User: How does the starting nanobody sit on its target, a quercetin dioxygenase-like cupin family protein from Flavobacteriales?

Target: MEQIDVKIGEIGTKVLFETEHVKVWDLTLAPGEATKWHKHQMDYMFVVVKNGKVATEYINGEIENQDDEIGIVDFRKKDIPHRLVNNDNQEYKNIVVEFKATFSED

Starting design: EVQLVESGGGLVQAGGSLRLSCAASGRTSSIYAMGWFRQAPGKERTFVARILLPDGTTYYADSVKGRFTISRDNAKNTVYLQMNSLKPEDTAIYYCAAIILRGDDIVSFYWGQGTQVTVSS

The two are predicted to dock like this:
């Protein structure tokens, strides 16, 4: 058994917009910065608004590297806890849209 | 505690199929996700597939998409990995893994002992 003592926090930097249908986040990372470990309780998409070489680090140790470019849009389903790390030498930014109709508690 | 026991490994010719099983026992009600990793000789353990137990959402490594399918039998707390169109590079020890979420702050990660899959040319 391996136990990882991880504080689960918020997805992004701040909430930009919220309705009964969607929650929209600004996610901004300075060079070398990481988000908190978080678990999406609903499906989401993101829109890249500043370039960056980023890595999604999953709680199970898996790492997904990606070169995000302005204008990239991607859809993601709920998954295990993860965090996003900015491995670039400049500020990275995306907008996250969570879809409330897909919400589920653990 | 949660215990994971893999089965179904063996020797198979390239192009063949195998189905792996992983039975979870113990305090299984808090398992959030189950999945498979594999470790080829001399290589690091790598992700293969996982399934989220609340809604059945699945994820696959690119190297196995279209060939492998993960599924779950909730009544038995068992997950399966159906492996089709097997290639010699799929040869590895396959490990079952489970993720438990407990409260807000604790993630527990359990491994099985592994089952050998050997794919011959």
């Amino acid at each position: 058994m391996e136990q990882i003592d991880v504080k689960i926090g918020e997805i992004g930097t701040k909430v930009l917009f919220e309705t009964e249908h969607v929650k929209v986040w600004d996610l901004t990372l300075a060079p070398g910065e990481a988000t908190k470990w978080h678990k999406h309780q609903m499906d989401y998409m993101f829109v890249v608004v500043k370039n960056g070489k980023v890595a999604t680090e999953y709680i199970n140790g898996e790492i997904e590297n990606q070169d995000d470019e302005i204008g990239i849009v991607d859809f993601r389903k709920k998954d295990i806890p993860h965090r996003l790390v900015n491995n670039d030498n400049q500020e990275y930014k995306n907008i996250v849209v969570e879809f409330k109709a897909t919400f589920s508690e653990d | 505690e949660v215990q994971l026991v893999e089965s179904g490994g063996g020797l198979v010719q390239a192009g063949g199929s195998l189905r792996l099983s992983c039975a979870a026992s113990g305090r299984t009600s808090s398992i959030y996700a189950m999945g498979w990793f594999r470790q080829a000789p001399g290589k690091e353990r790598t992700f293969v597939a996982r399934i989220l137990l609340p809604d059945g959402t699945t994820y696959y490594a690119d190297s196995v998409k279209g060939r492998f399918t993960i599924s779950r039998d909730n009544a038995k707390n068992t997950v399966y990995l159906q492996m089709n169109s097997l290639k010699p590079e799929d040869t590895a020890i396959y490990y079952c893994a489970a993720i438990i979420l407990r409260g807000d702050d604790i993630v527990s990660f359990y491994w099985g002992q592994g089952t050998q899959v050997t794919v011959s040319s």

Reply: All structures and binding outcomes here come from computation rather than experiment. Numbering is sequential along each chain, without an antibody scheme.

In CDR2, binder R50 forms salt bridges with target E62 and D79, and binder D55 with target K78. CDR1's Y32 rests on target K39 and I80. In CDR3, I99 touches target I59 and I80, V107 touches I59, and F109 touches N60. Framework F37 and F47 meet target N60 and E62.

User: Does Y32F+L101M compromise binding?

Reply: Yes, it is predicted to. Binder Y32 and L101 both lie against target K39, but the variant has no reliable pose, so neither substitution can be singled out. The starting design stays the parent, the design each trial builds on.

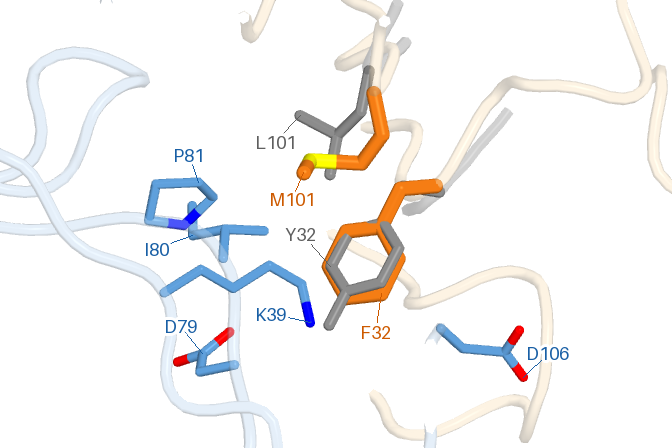
Binder Y32F+L101M near target K39 and I80, with old side chains gray, new ones orange and target residues blue. In every panel, a dashed line is a polar contact in that particular model; the description keeps to bonds found in a majority of the models.

User: Would I99L+V107Y be a step backward?

Reply: No, more like standing still in the predictions. Binder L99 adds target P81 to its contacts. Y107 leaves target I59 for I8, K39 and P81, hydrogen-bonds to D106 and pairs backbones with V6, while binder L101 loses K39. The added contacts bring no clear gain, and the parent stays.

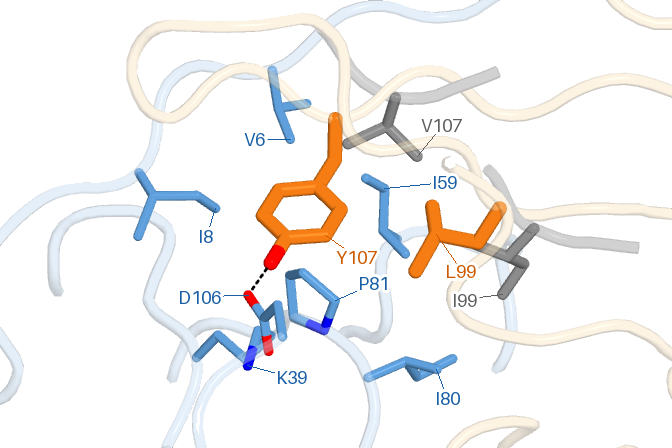
Binder I99L+V107Y among target V6, I8, K39, I59 and P81.

User: Characterise the effect of D55S+V107Y.

Reply: Strongly favourable: predicted binding improves greatly. Binder S55 gives up the salt bridge to target K78. Y107 again pairs with target V6 and reaches I8, K39, P81 and D106, while binder F109 gains target I4 and I59. The ring plausibly fills space valine cannot, but the previous trial also has Y107, so it cannot take sole credit. Both substitutions carry forward.

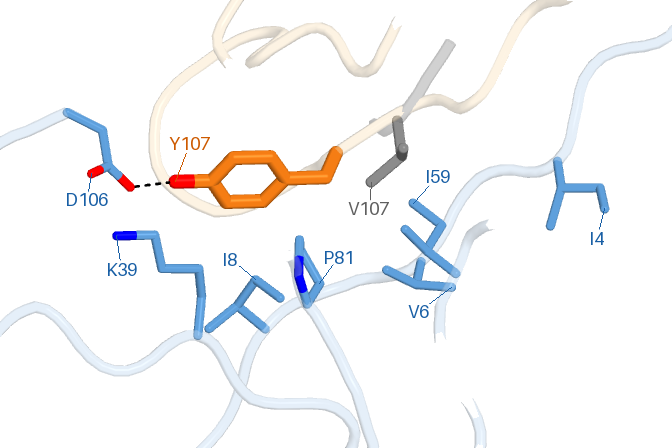
Binder V107Y beside target V6, I8, K39 and P81.

User: Does Y32K+P54Q compromise binding?

Reply: No, it's a predicted improvement, and becomes the parent. Binder position 32 loses target K39, D79 and I80, keeping only D106. Where proline made no lasting contact, Q54 hydrogen-bonds to target E105's backbone and, through its own backbone, to D106. Binder L52 and S55 also engage D106. Lysine's charge and the backbone NH that proline lacks may both suit this acidic tail.

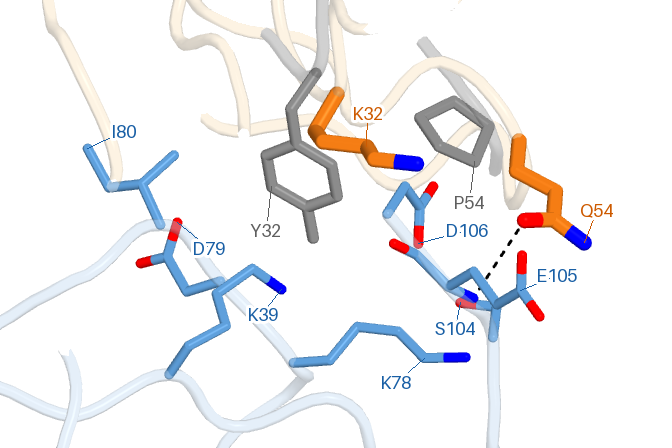
Binder Y32K+P54Q near target K39, E105 and D106.

User: Would Y107G+F109L be a step backward?

Reply: Yes, modelled binding worsens sharply. Backbone bonds to target V6 and I4 survive, but binder G107 loses target I8, K39 and P81, and L109 loses I59. Backbone pairing alone seems insufficient without the rings' packing.

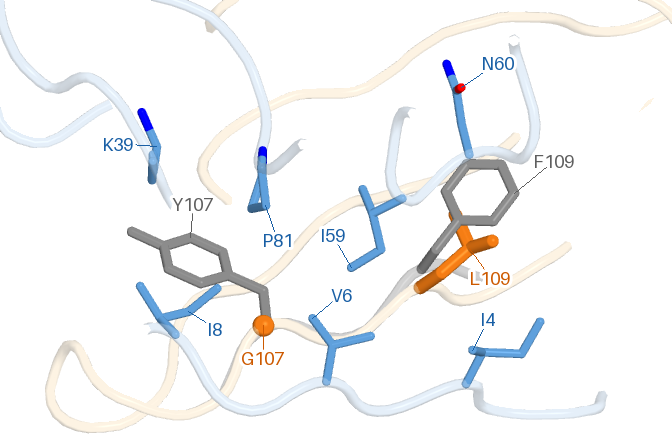
Binder Y107G+F109L near target I4, I8, I59 and P81.

User: Characterise the effect of D105S+F109D.

Reply: Very unfavourable, the predictions say, with no dependable pose. In the parent, binder D105 touches target K7 and pairs backbones with I8, while F109 covers target I4, I59 and N60. A charge beside those isoleucines could be costly, though this trial cannot separate the substitutions.

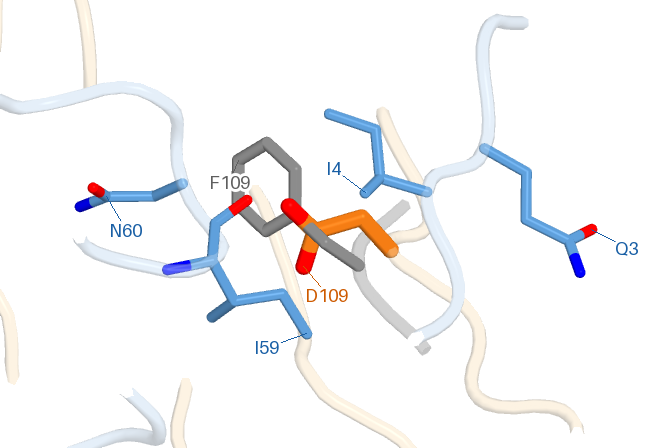
Binder F109D, overlaid on the parent's pose, near target I4, I59 and N60.

User: Does S55Y+S108K compromise binding?

Reply: Yes, predicted binding falls steeply. Binder Y55 trades hydrogen bonds to target D106 for contact with S104, and neighbouring L52 and Q54 lose contacts too. K108 merely touches target D5, where serine hydrogen-bonded. Small polar residues may fit these sites better.

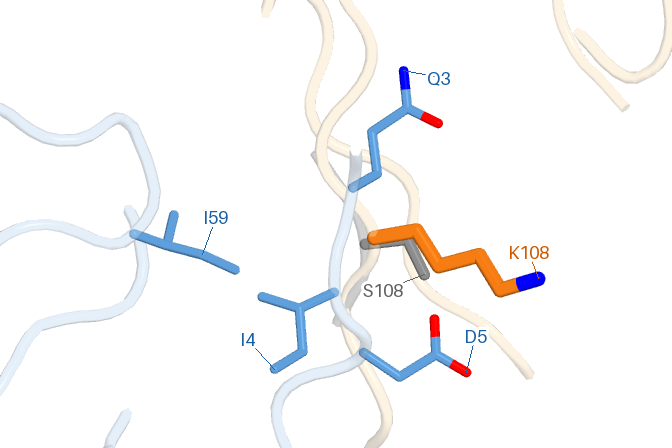
Binder S108K beside target Q3 and D5.

User: Would I99S+Y107K be a step backward?

Reply: Yes, a large one in the model, and no pose is trustworthy. Binder I99 normally covers target I59 and I80, and Y107 covers I8, K39 and P81. The pair probably strips away hydrophobic packing, and may set a positive charge near target K39.

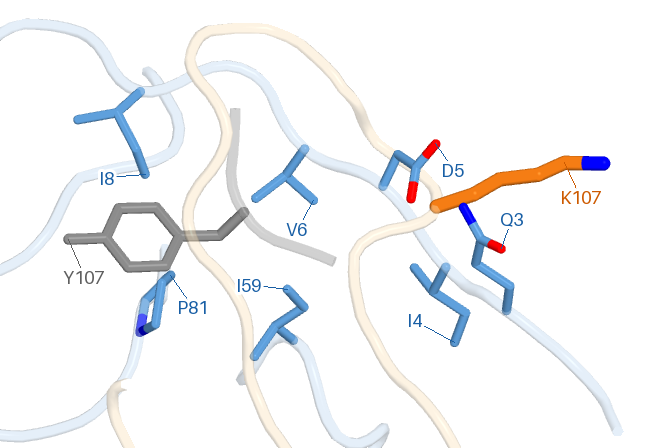
Binder Y107K, overlaid on the parent's pose, near target V6, I8 and P81.

User: Characterise the effect of G56N+S108L.

Reply: Unfavourable: binding is expected to suffer. Binder position 56 only grazes target D106 either way. L108 touches target D5 but loses serine's hydrogen bond, as K108 does. That suggests the bond matters, although neither trial changes position 108 alone.

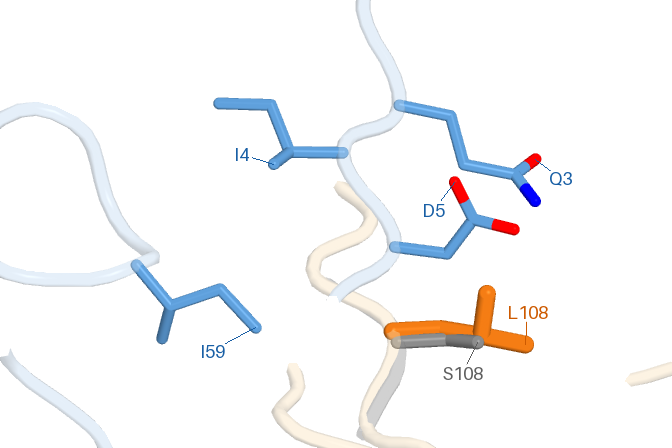
Binder S108L beside target Q3 and D5.

User: Does I99L compromise binding?

Reply: No, predicted binding improves, making this the parent. Binder L99 keeps target I59 and I80 and adds P81, although binder F109 stops packing against target I4. Leucine branches farther from the backbone, which may fit this hydrophobic patch better. The contacts don't explain why its earlier pairing with V107Y is neutral.

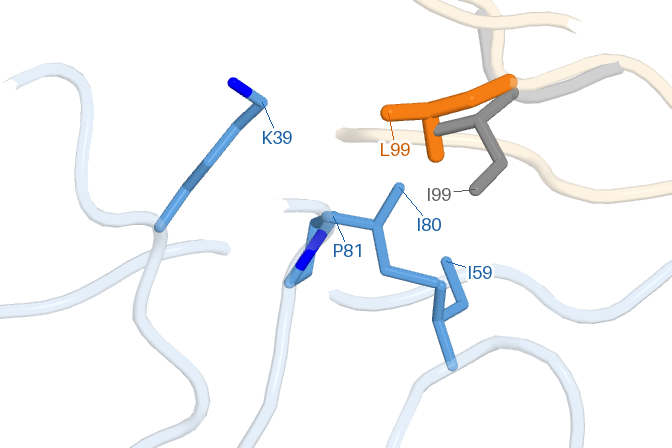
Binder I99L against target I59, I80 and P81.

User: Would S55R+F109Y be a step backward?

Reply: Yes, computed binding worsens. Binder Y109 keeps phenylalanine's contacts. R55 gains a salt bridge to target D43 and a hydrogen bond to T102's backbone, but loses serine's side-chain bond to D106. Nearby binder residues lose contacts with target K77 and D79. Arginine may unsettle CDR2, though a cost from tyrosine's hydroxyl remains possible.

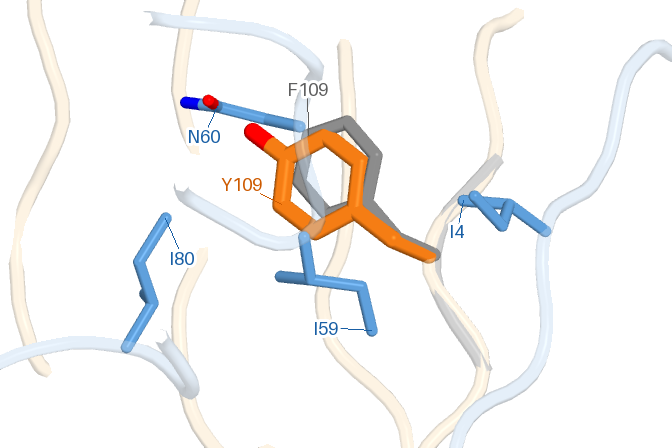
Binder F109Y near target I4, I59 and N60.

User: Characterise the effect of A33Y.

Reply: Very unfavourable: predicted binding drops substantially. Binder A33 barely reaches target I80, whereas tyrosine packs against K39, D79 and I80 and hydrogen-bonds to the backbone there. Meanwhile binder L52, Q54 and S55 lose contacts with target D79, E105 and K78, respectively. The ring seems to gain its place at CDR2's expense.

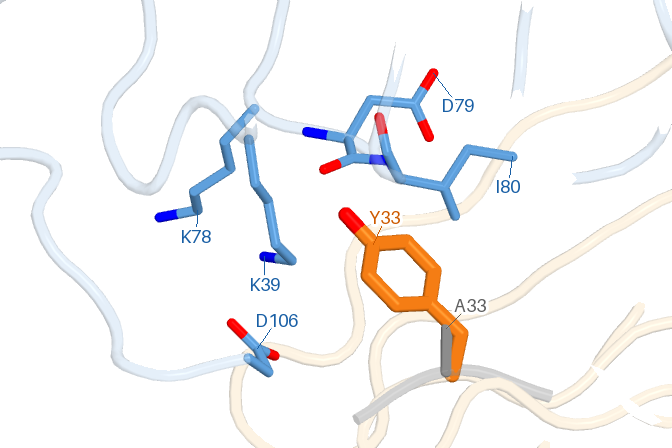
Binder A33Y near target K39, D79 and I80.

User: Does F109D compromise binding?

Reply: Yes, severely in the predictions, leaving no credible pose. Binder F109 pairs backbones with target I4 and lies on I59 and N60. Aspartate probably suits this partly hydrophobic site poorly, and could by itself account for the D105S+F109D result.

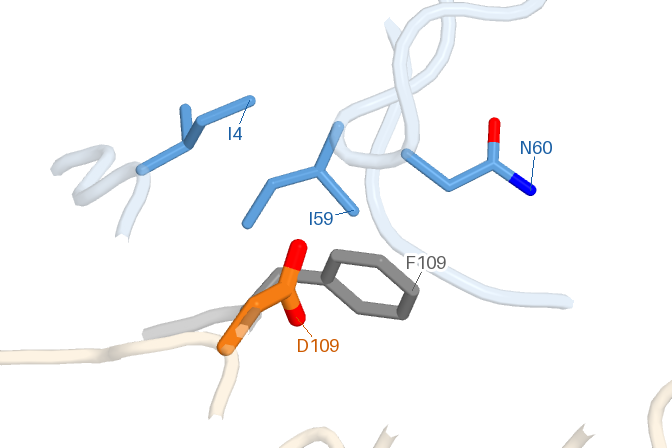
Binder F109D, placed on the parent's pose, beside target I4, I59 and N60.

User: Would F109I be a step backward?

Reply: Yes, modelled binding is much worse. Binder I109 keeps target N60 but loses I59 and the backbone bond to I4. Binder R45 also loses its salt bridge with target E2. Hydrophobicity alone appears insufficient, and the ring's shape and reach likely matter.

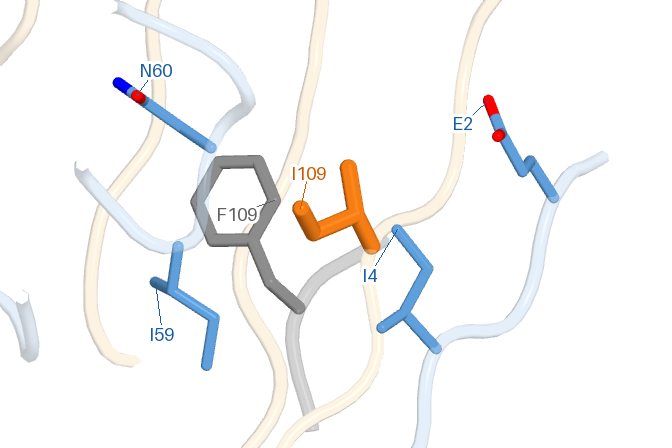
Binder F109I near target E2, I4, I59 and N60.

User: Characterise the effect of K32Y+F109D.

Reply: Strongly unfavourable by prediction, again without a reliable pose. The pair replaces binder K32, which touches target D106, and the ring over target I59 and N60. Restoring the original tyrosine does not offset F109D, and its own effect stays hidden.

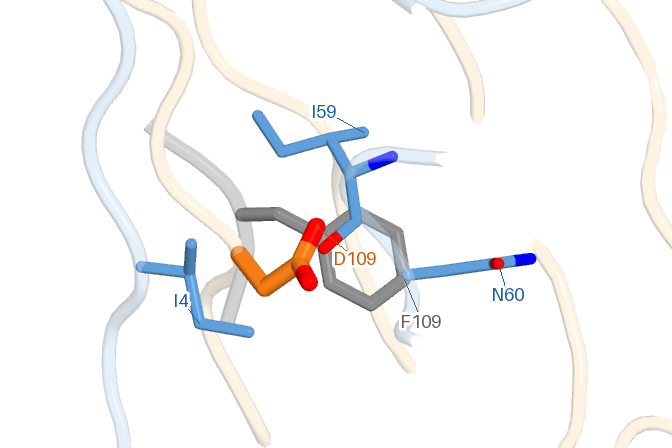
Binder F109D, superimposed on the parent's pose, near target I4, I59 and N60.

User: Does L52H+T57E compromise binding?

Reply: Yes, it is expected to. Binder H52 hydrogen-bonds to target D79 but loses K78. E57 keeps target K77 and forms a salt bridge with K78, yet sits near the like-charged D43. Binder Q54, S55 and T58 also lose contacts. Repulsion and a disturbed CDR2 may outweigh the new bonds.

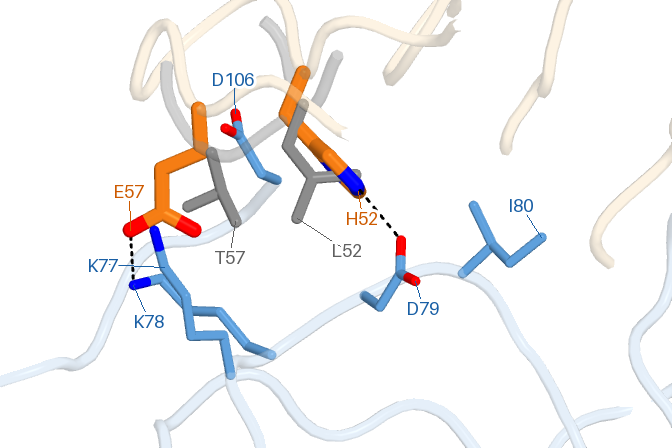
Binder L52H+T57E near target K77, K78 and D79.

User: Which design comes out best, and what does this target want?

Reply: The best carries Y32K+P54Q+D55S+I99L+V107Y. It has a confidently modelled interface and is predicted to bind far better than the start.

Final design: EVQLVESGGGLVQAGGSLRLSCAASGRTSSIKAMGWFRQAPGKERTFVARILLQSGTTYYADSVKGRFTISRDNAKNTVYLQMNSLKPEDTAIYYCAALILRGDDIYSFYWGQGTQVTVSS

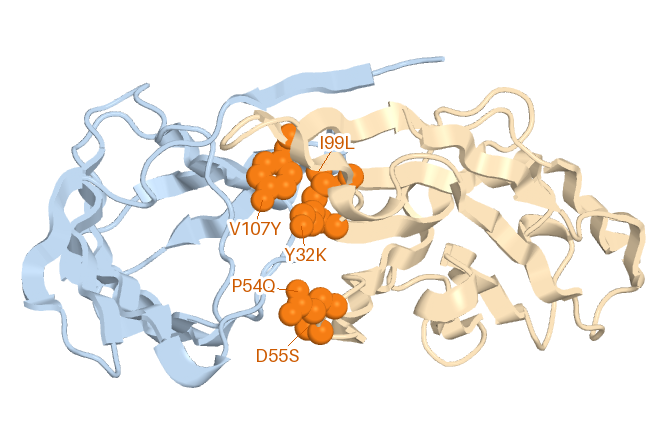
The final complex, target pale blue and binder pale orange, with side chains that differ from the start as orange spheres.

The predictions favour a CDR3 that pairs backbones with target I4, V6 and I8, backed by hydrophobic packing: binder leucine at 99 on target I59, I80 and P81, tyrosine at 107 on I8, K39 and P81, and phenylalanine at 109 on I59 and N60.

Around that core, they favour polar partners for acidic residues: binder R50 for target E62 and D79, S108 for D5, and K32, Q54 and S55 for the tail ending in D106. Of these, R50 is never varied and the rest change only in pairs, so their individual worth is less certain.

They disfavour aspartate or isoleucine at binder 109 and tyrosine at 33. Paired trials also caution against losing the ring at 107 or enlarging 55 and 108. New contacts that cost CDR2 its existing ones tend to lower predicted binding.